Designing an antibody Fv against a PqqD family protein

The target is a PqqD family protein from Micrococcus.

Target sequence: MTSAELWTVSPTCAWVEIPQDNDVVVMSFADHQPLTLSPVGALIWSVLVEDRTSDESMLDPPLTPLSTGQIITEVAARVCEQPETVSDGVTAFLEQLERAGILSRSAPE

Starting Fv, whose heavy chain (HC) and light chain (LC) are each numbered sequentially: VH: QVQLQQPGAELVKPGASVKLSCKASGYPNTNLDTNWVKQRPGQGLEWIGNIVSNDGFIHYNEKFKNKATLTVDTSSSTAYMQLSSLTSDDSAVYYCANNQNGILYWGQGTLVTVSA VL: DIVMTQAAPSVPVTPGESVSISCRSSKSFVDRNGETRLYWFLQRPGQSPQLLIYRVSDRFSGVPDRFSGSGSGTAFTLRISRVEAEDVGVYYCLQENYLHYTFGAGTKLELK

Predicted structure:
């Protein structure tokens, strides 16, 4: 296996987390339709964007790209399951958001 | 009011496949979070898996991962479950259930009979 | 996977009595908002399951107030005050934990 492709949040997207409802709403600037993520989708999203909120001294720091394997491992840990239990669902989510222009994949250099 | 329509019965041969449908109505053009549940005669309820149309999340009970395939057609508000390589153990009622904000709405179930 | 255990396969009851049905989980399933998604369903003979309780203790619309749910952690209870003849059937607990839904084996409520 060559190094895995990395997932990033598209720079043309914005999101908001709605308190108390566990909801994340995402919108691409190119698509005027907001997308409300499922509860597990919101959990996966938090993995994708978590490092940004832990460094309040930096304005708009770039998100750290993550491999599919890194995302699967972290999601599995947070839901207390084995990676193989979540891998298909996480992969389908990432691919759906790629098709919607919310996520993009880049080959490693 | 959410309503789920399922065909009443399917008669199929061993070794074949069947594709069960679950058509939702009464939804305000929203996400379908569809679960599938198996119940053999005289037995309990067994969750098969779920599919979420908005963000594409899908998850299977490991027992059914090589038996069931879940898909959704958002344009028709219809979820599907395909069961493959049917045996007599697959004879059961199959329910769909849609999760709307923590409330599960059930279809009437489809009786699948696998007959040699 | 979270295993849901309903230890009693059946409970005989006389109309007018109160009963409790237990459900235990193999581990806690509290989400990041502190919510536990634990459901109770009744399945009457020949019918699809019907929702009674969601989120441990929230009664679904139209369900009589003699049905109540309680519990926390790994232990959950459905209480039926003053059982009526129409309450007979099989009661299932169900957990939802982000990815997984797991039913208990069911507890049949029978008239004596």

All structures and effects here are computed predictions, and none has been confirmed by experiment.

1. Q: Is the predicted effect on affinity of valine in place of LC Leu99, in CDR-L3, positive, negative, or null? A: Negative. Valine still touches target Val79 and Val86, but the surroundings rearrange. LC Asn97 gains hydrogen bonds, while LC Arg32 loses its salt bridge to target Glu17 and ends up near the like-charged target Arg78. The shorter side chain may pull the loop into a less favorable position.

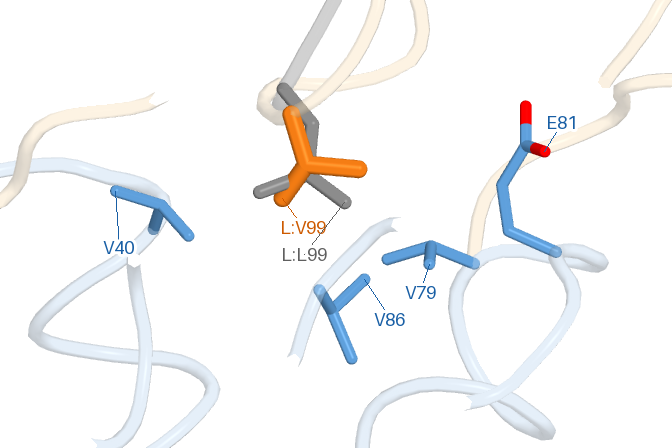
Valine (new, orange) in place of LC Leu99 (old, gray), with target Val40, Val79, Glu81 and Val86 in blue. The close-ups each come from a single predicted structure, whose polar contacts are dashed; some don't hold up in repeat predictions, and the text doesn't count them.

2. Q: Which label fits the prediction for lysine in place of HC Asp55, in CDR-H2: beneficial, detrimental, or neutral? A: Strongly detrimental. The aspartate hydrogen-bonds to the side chain and backbone of target Ser38 and rests against target Leu37 and Phe93. With lysine, no reliable complex emerges. Ser38 sits just before the start of a helix, where exposed backbone NH groups generally welcome a carboxylate, so a positive charge is probably a poor match.

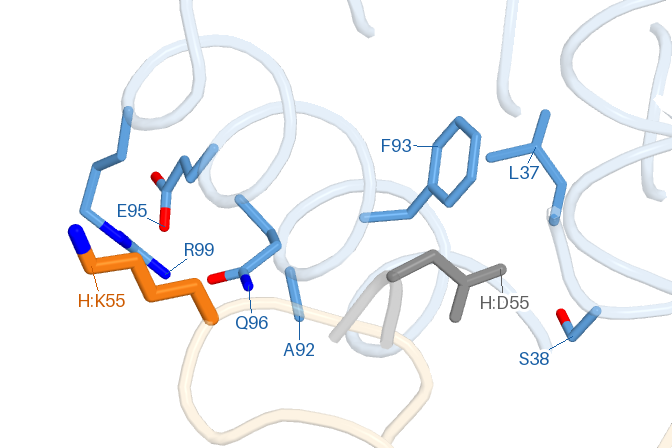
Lysine in place of HC Asp55, overlaid on the earlier pose, near target Leu37, Ser38, Phe93 and Gln96.

3. Q: Suppose histidine were present in place of HC Asp55. Would the Fv be predicted to become a poorer binder? A: Yes, a much poorer one. The binding arrangement again becomes uncertain. Histidine can form hydrogen bonds, but its ring has neither the charge nor the shape of a carboxylate, which suggests that polarity alone is not enough beside target Ser38.

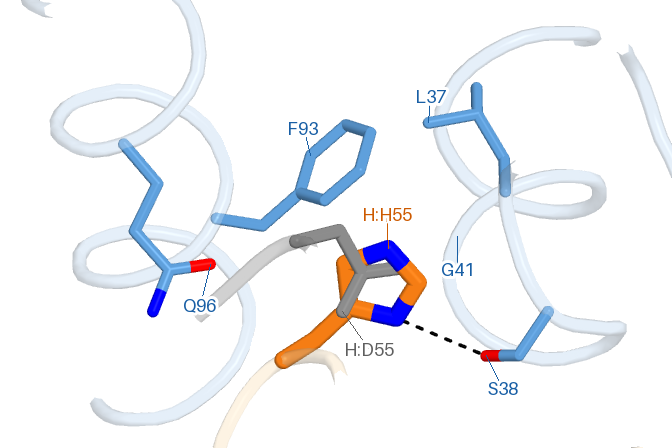
Histidine in place of HC Asp55, with target Leu37, Ser38, Gly41 and Phe93.

4. Q: Take proline in place of HC Gly56, tyrosine in place of LC Asn33 and glycine in place of LC Tyr98. Is their modelled effect on affinity positive, negative, or null? A: Strongly negative, with no dependable placement of the Fv. In the incumbent, HC Gly56 grazes target Ala92 and Gln96, LC Asn33 touches target Asn22, and LC Tyr98 covers a hydrophobic patch of target Pro39, Val40, Leu43 and Val79. Uncovering that patch or stiffening CDR-H2 could each hurt, but the three replacements cannot be judged separately.

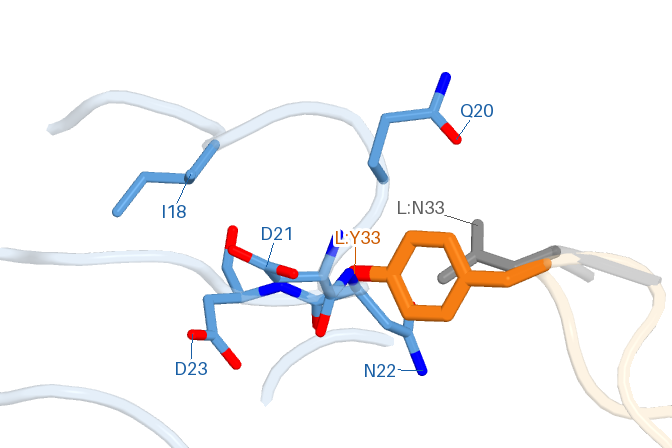
Tyrosine in place of LC Asn33, overlaid on the earlier pose, near target Gln20, Asp21, Asn22 and Asp23.

5. Q: Choose one label for the computed effect of leucine in place of HC Phe57, in CDR-H2: beneficial, detrimental, or neutral. A: Strongly detrimental. Phenylalanine lies against target Val40, Ile44 and Gly89. Leucine keeps Val40 and Gly89 but trades Ile44 for target Phe93, and LC Lys27 loses a hydrogen bond to the backbone of target Cys80. Gly89, having no side chain, leaves room on its helix that a broad ring probably fills better than a branched chain.

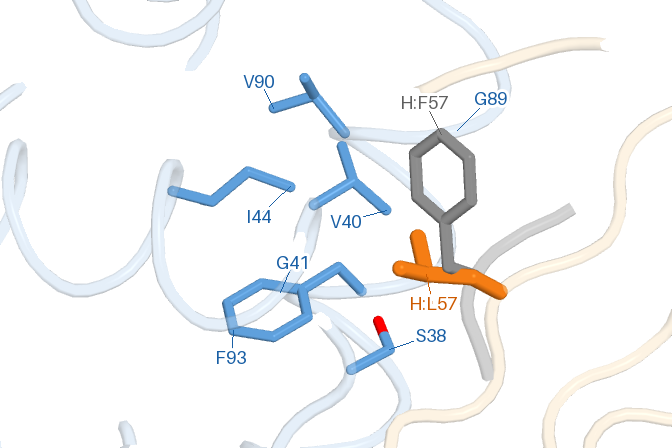
Leucine in place of HC Phe57, with target Val40, Ile44, Gly89 and Phe93.

6. Q: Suppose the Fv carried threonine in place of HC Gly56, methionine in place of HC Phe57 and arginine in place of LC Tyr98. Would it be expected to bind more weakly? A: Yes, far more weakly. The prediction settles on no convincing complex. This candidate removes two aromatic rings from hydrophobic surfaces, puts a charge on one of those surfaces and adds bulk at a glycine. Any of these could contribute.

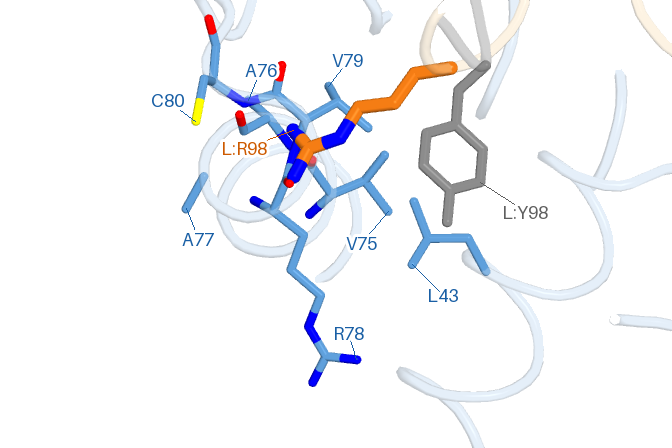
Arginine in place of LC Tyr98, overlaid on the earlier pose, near target Leu43, Arg78 and Val79.

7. Q: Is the predicted effect on affinity of threonine in place of HC Phe57 positive, negative, or null? A: Strongly negative. The Fv no longer has a well-defined position on the target. Small and partly polar, threonine probably cannot span target Val40, Ile44 and Gly89 as the ring does. Together with the leucine result, this points to a need for a large nonpolar surface.

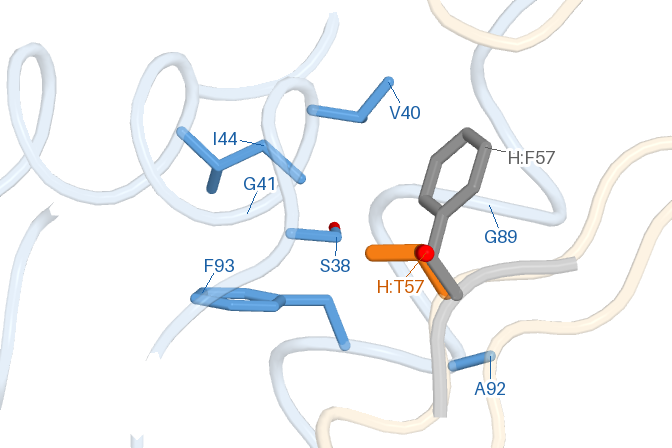
Threonine in place of HC Phe57, with target Val40, Ile44, Gly89 and Phe93.

8. Q: Is serine in place of HC Gly56 predicted to be beneficial, detrimental, or neutral? A: Strongly detrimental. Like glycine, serine only brushes target Ala92 and Gln96, yet the whole Fv shifts. HC Val52 leaves target Ser38, and HC Asn54 loses its hold on target Leu35 and Thr36. New contacts with target Val40 and Cys80 do not compensate. Glycine may permit a backbone turn that positions its neighbors, which would also fit the proline and threonine candidates.

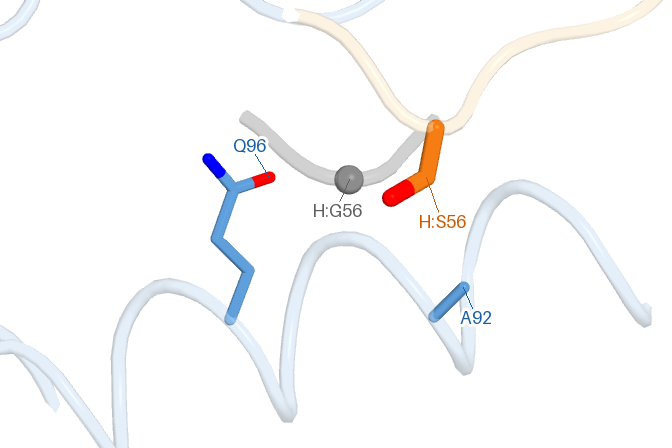
Serine in place of HC Gly56, with target Ala92 and Gln96.

9. Q: Suppose arginine were present in place of HC His59, in CDR-H2. Would predicted binding become poorer? A: No, it stays about as good as before. Histidine touches target Thr85 and hydrogen-bonds to its backbone. Arginine also bonds to Thr85 and adds a salt bridge to target Glu81. However, LC Asp1 loses its hydrogen bond to Glu81, and LC Leu99 loses contact with target Val86. Gains and losses appear to cancel, and the incumbent stays.

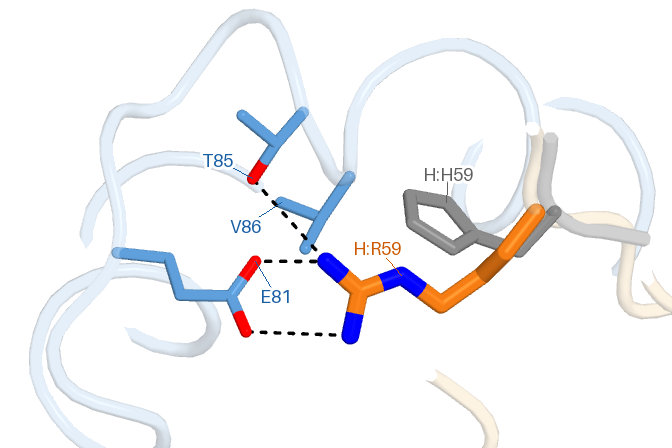
Arginine in place of HC His59, with target Glu81, Thr85 and Val86.

10. Q: Is the modelled effect on affinity of isoleucine in place of LC Tyr98, in CDR-L3, positive, negative, or null? A: Positive. Isoleucine meets the same target residues, Pro39, Val40, Leu43 and Val79, while LC Asp1 and LC Lys27 lose hydrogen bonds. The contacts alone do not explain the gain, though a compact hydrocarbon may fit this aliphatic patch more snugly than a phenol ring. This candidate becomes the incumbent.

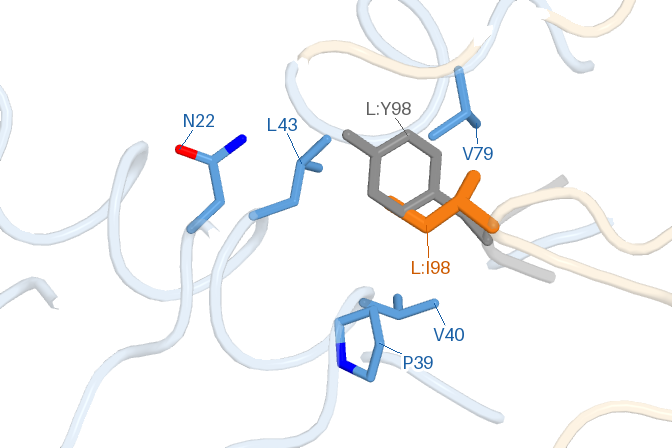
Isoleucine in place of LC Tyr98, with target Asn22, Pro39, Val40, Leu43 and Val79.

11. Q: Choose one label for the predicted effect of tryptophan in place of LC Arg32, in CDR-L1: beneficial, detrimental, or neutral. A: Detrimental. In the present incumbent, the arginine rests on target Asn22. Tryptophan keeps that contact and reaches target Pro39, but LC Leu99 comes away from target Val40. The bulky ring may disturb CDR-L3 packing, or a positive charge may better suit this acidic part of the target.

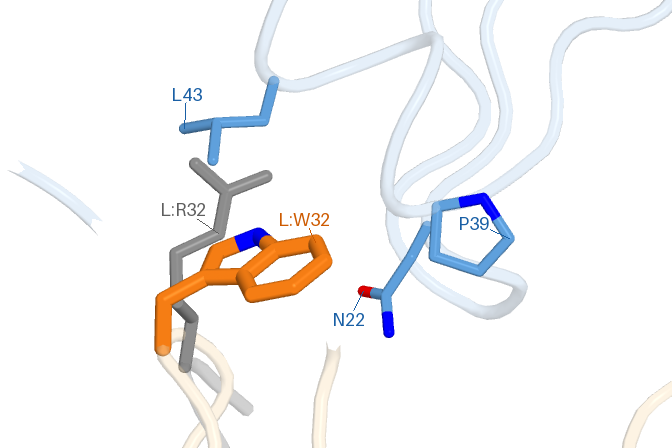
Tryptophan in place of LC Arg32, with target Asn22, Pro39 and Leu43.

12. Q: Suppose tyrosine were present in place of HC Asp55. Would the Fv be modelled as a poorer binder? A: Yes, a much poorer one. Tyrosine keeps the hydrogen bonds to target Ser38 and adds contacts with target Leu37, Gly41 and Gln96. Elsewhere, hydrogen bonds form but packing suffers: HC Val52 leaves target Ser38, LC Ile98 leaves target Val79, and LC Leu99 leaves target Val40. Extra local contacts apparently cannot make up for the lost carboxylate and displaced neighbors.

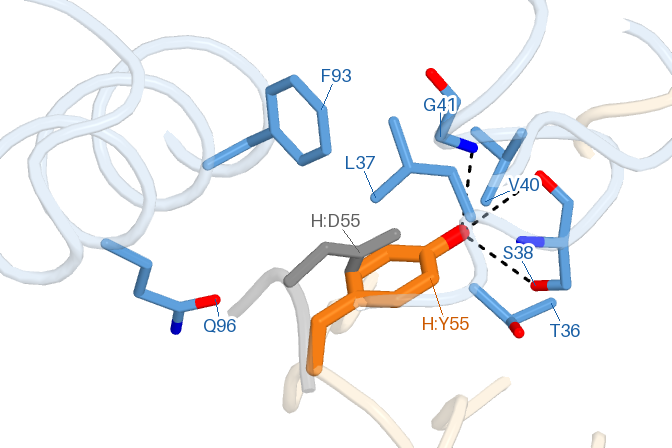
Tyrosine in place of HC Asp55, with target Leu37, Ser38, Gly41, Phe93 and Gln96.

13. Q: Is the computed effect on affinity of glycine in place of LC Leu99 positive, negative, or null? A: Strongly negative, and the docking becomes uncertain. The incumbent's leucine nestles among target Val40, Val79, Glu81 and Val86. Glycine offers no side chain to fill that space and may also loosen the loop. As with valine, shortening this residue appears costly.

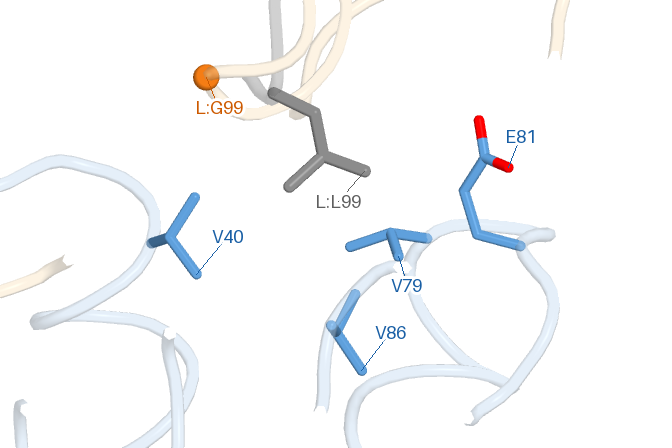
Glycine in place of LC Leu99, with target Val40, Val79, Glu81 and Val86.

14. Q: Which label fits the prediction for threonine in place of LC Ile98: beneficial, detrimental, or neutral? A: Detrimental. Threonine retains target Pro39 and Val40 but misses Leu43 and Val79, and neighboring LC Leu99 loses target Val40 and Val79. Threonine is branched like isoleucine, so its shorter reach and polar hydroxyl are the likely causes.

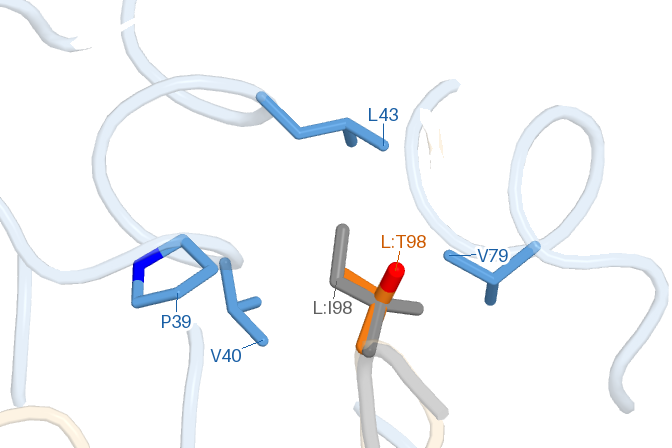
Threonine in place of LC Ile98, with target Pro39, Val40, Leu43 and Val79.

15. Q: Suppose tryptophan were present in place of HC Phe57. Would the Fv be predicted to become a poorer binder? A: No, a better one. Tryptophan preserves the contacts with target Val40, Ile44 and Gly89 and extends to target Val90. The larger ring probably fills the space between these helices more completely, consistent with the losses seen for leucine and threonine. It joins LC Ile98 in the new incumbent.

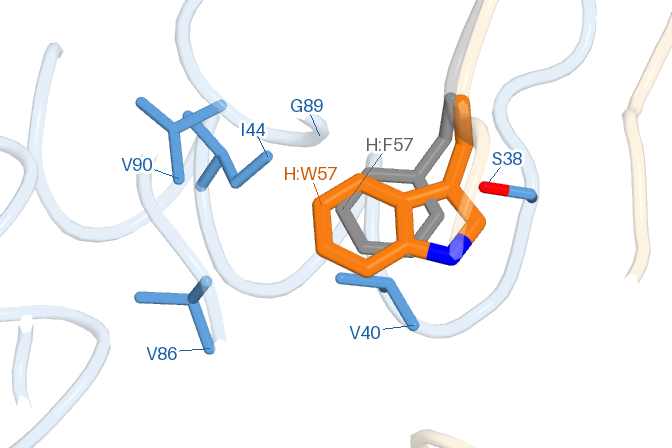
Tryptophan in place of HC Phe57, with target Val40, Ile44, Gly89 and Val90.

16. Q: Take glutamate in place of HC Asp55, alanine in place of LC Lys27 and arginine in place of LC Asn33. Is their predicted effect on affinity positive, negative, or null? A: Positive. Glutamate keeps the negative charge, the hydrogen bonds to target Ser38 and the contact with target Phe93, and adds target Leu37. In CDR-H1, HC Asn29 and HC Asn31 now meet target Thr36 and Leu35, respectively. In CDR-L1, position 27 has no lasting contact before or after, and the new arginine touches target Asn22 without the asparagine's hydrogen bond. Glutamate's longer reach may help, but no replacement is isolated. All three enter the incumbent.

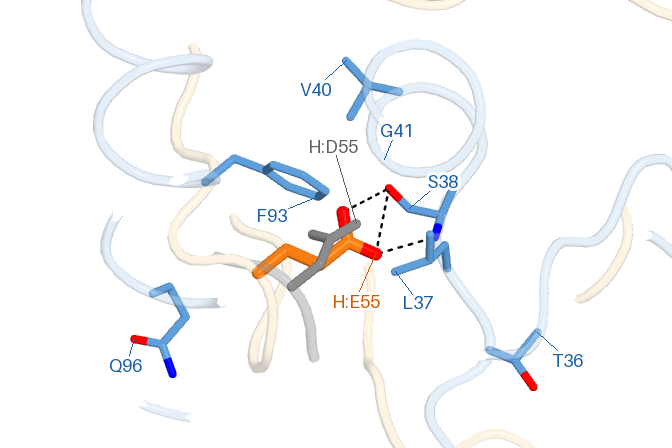
Glutamate in place of HC Asp55, with target Thr36, Leu37, Ser38 and Phe93.

17. Q: Choose one label for the modelled effect of glycine in place of HC Asn31, lysine in place of LC Glu96 and isoleucine in place of LC Leu99: beneficial, detrimental, or neutral. A: Strongly detrimental. Glycine gives up the asparagine's contact with target Leu35 and its hydrogen bond to the backbone of target Thr36. Lysine, like the glutamate, only skims target Pro39. Isoleucine keeps target Val79 and gains Val40 but loses Glu81 and Val86. Weakened contacts on both chains may be responsible, though the blame cannot be divided.

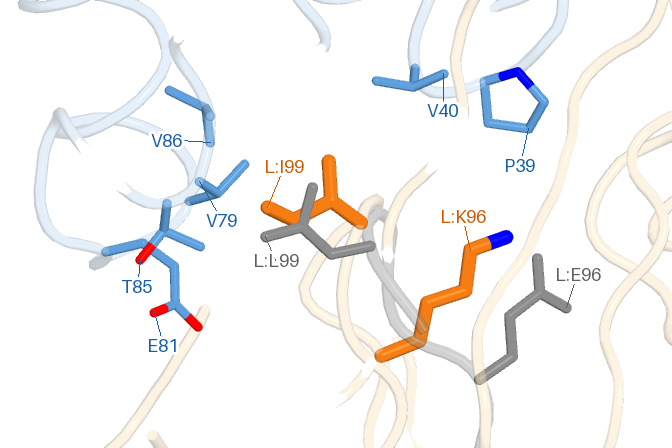
Isoleucine in place of LC Leu99 and lysine in place of LC Glu96, with target Pro39, Val40, Val79, Glu81 and Val86.

The best design overall is candidate 16, which differs from the start by HC Glu55, HC Trp57, LC Ala27, LC Arg33 and LC Ile98. It is predicted to bind far better than the starting Fv, and its interface is modelled with confidence.

Final sequence: VH: QVQLQQPGAELVKPGASVKLSCKASGYPNTNLDTNWVKQRPGQGLEWIGNIVSNEGWIHYNEKFKNKATLTVDTSSSTAYMQLSSLTSDDSAVYYCANNQNGILYWGQGTLVTVSA VL: DIVMTQAAPSVPVTPGESVSISCRSSASFVDRRGETRLYWFLQRPGQSPQLLIYRVSDRFSGVPDRFSGSGSGTAFTLRISRVEAEDVGVYYCLQENILHYTFGAGTKLELK

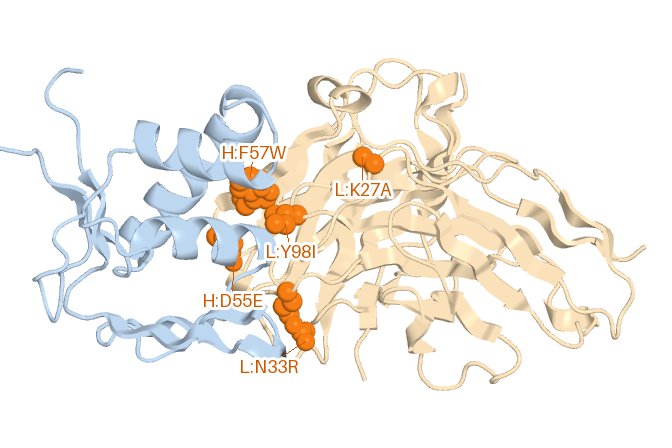
The final complex, with the target in pale blue, the Fv in pale orange and the side chains that differ from the start as orange spheres.

For this target, the predictions favor an acidic anchor beside well-fitted hydrophobic side chains. HC position 55 does best with a carboxylate bonded to target Ser38. HC position 57 calls for a large aromatic ring, tryptophan above all, across target Val40, Ile44, Gly89 and Val90, with glycine kept at HC position 56. On CDR-L3, they favor isoleucine at position 98 against target Val40, Leu43 and Val79, and leucine at 99 against target Val79 and Val86. HC Asn31 beside target Thr36 and the LC arginines beside target Asn22 support the edges, although the individual contributions of HC Asn31 and LC Arg33 are untested.

The predictions disfavor basic or aromatic residues at HC 55, even a small side chain at HC 56, smaller nonaromatic residues at HC 57, tryptophan at LC 32, and shorter side chains at LC 98 and 99. An added salt bridge or hydrogen bond is not expected to help when the surrounding packing is lost in exchange.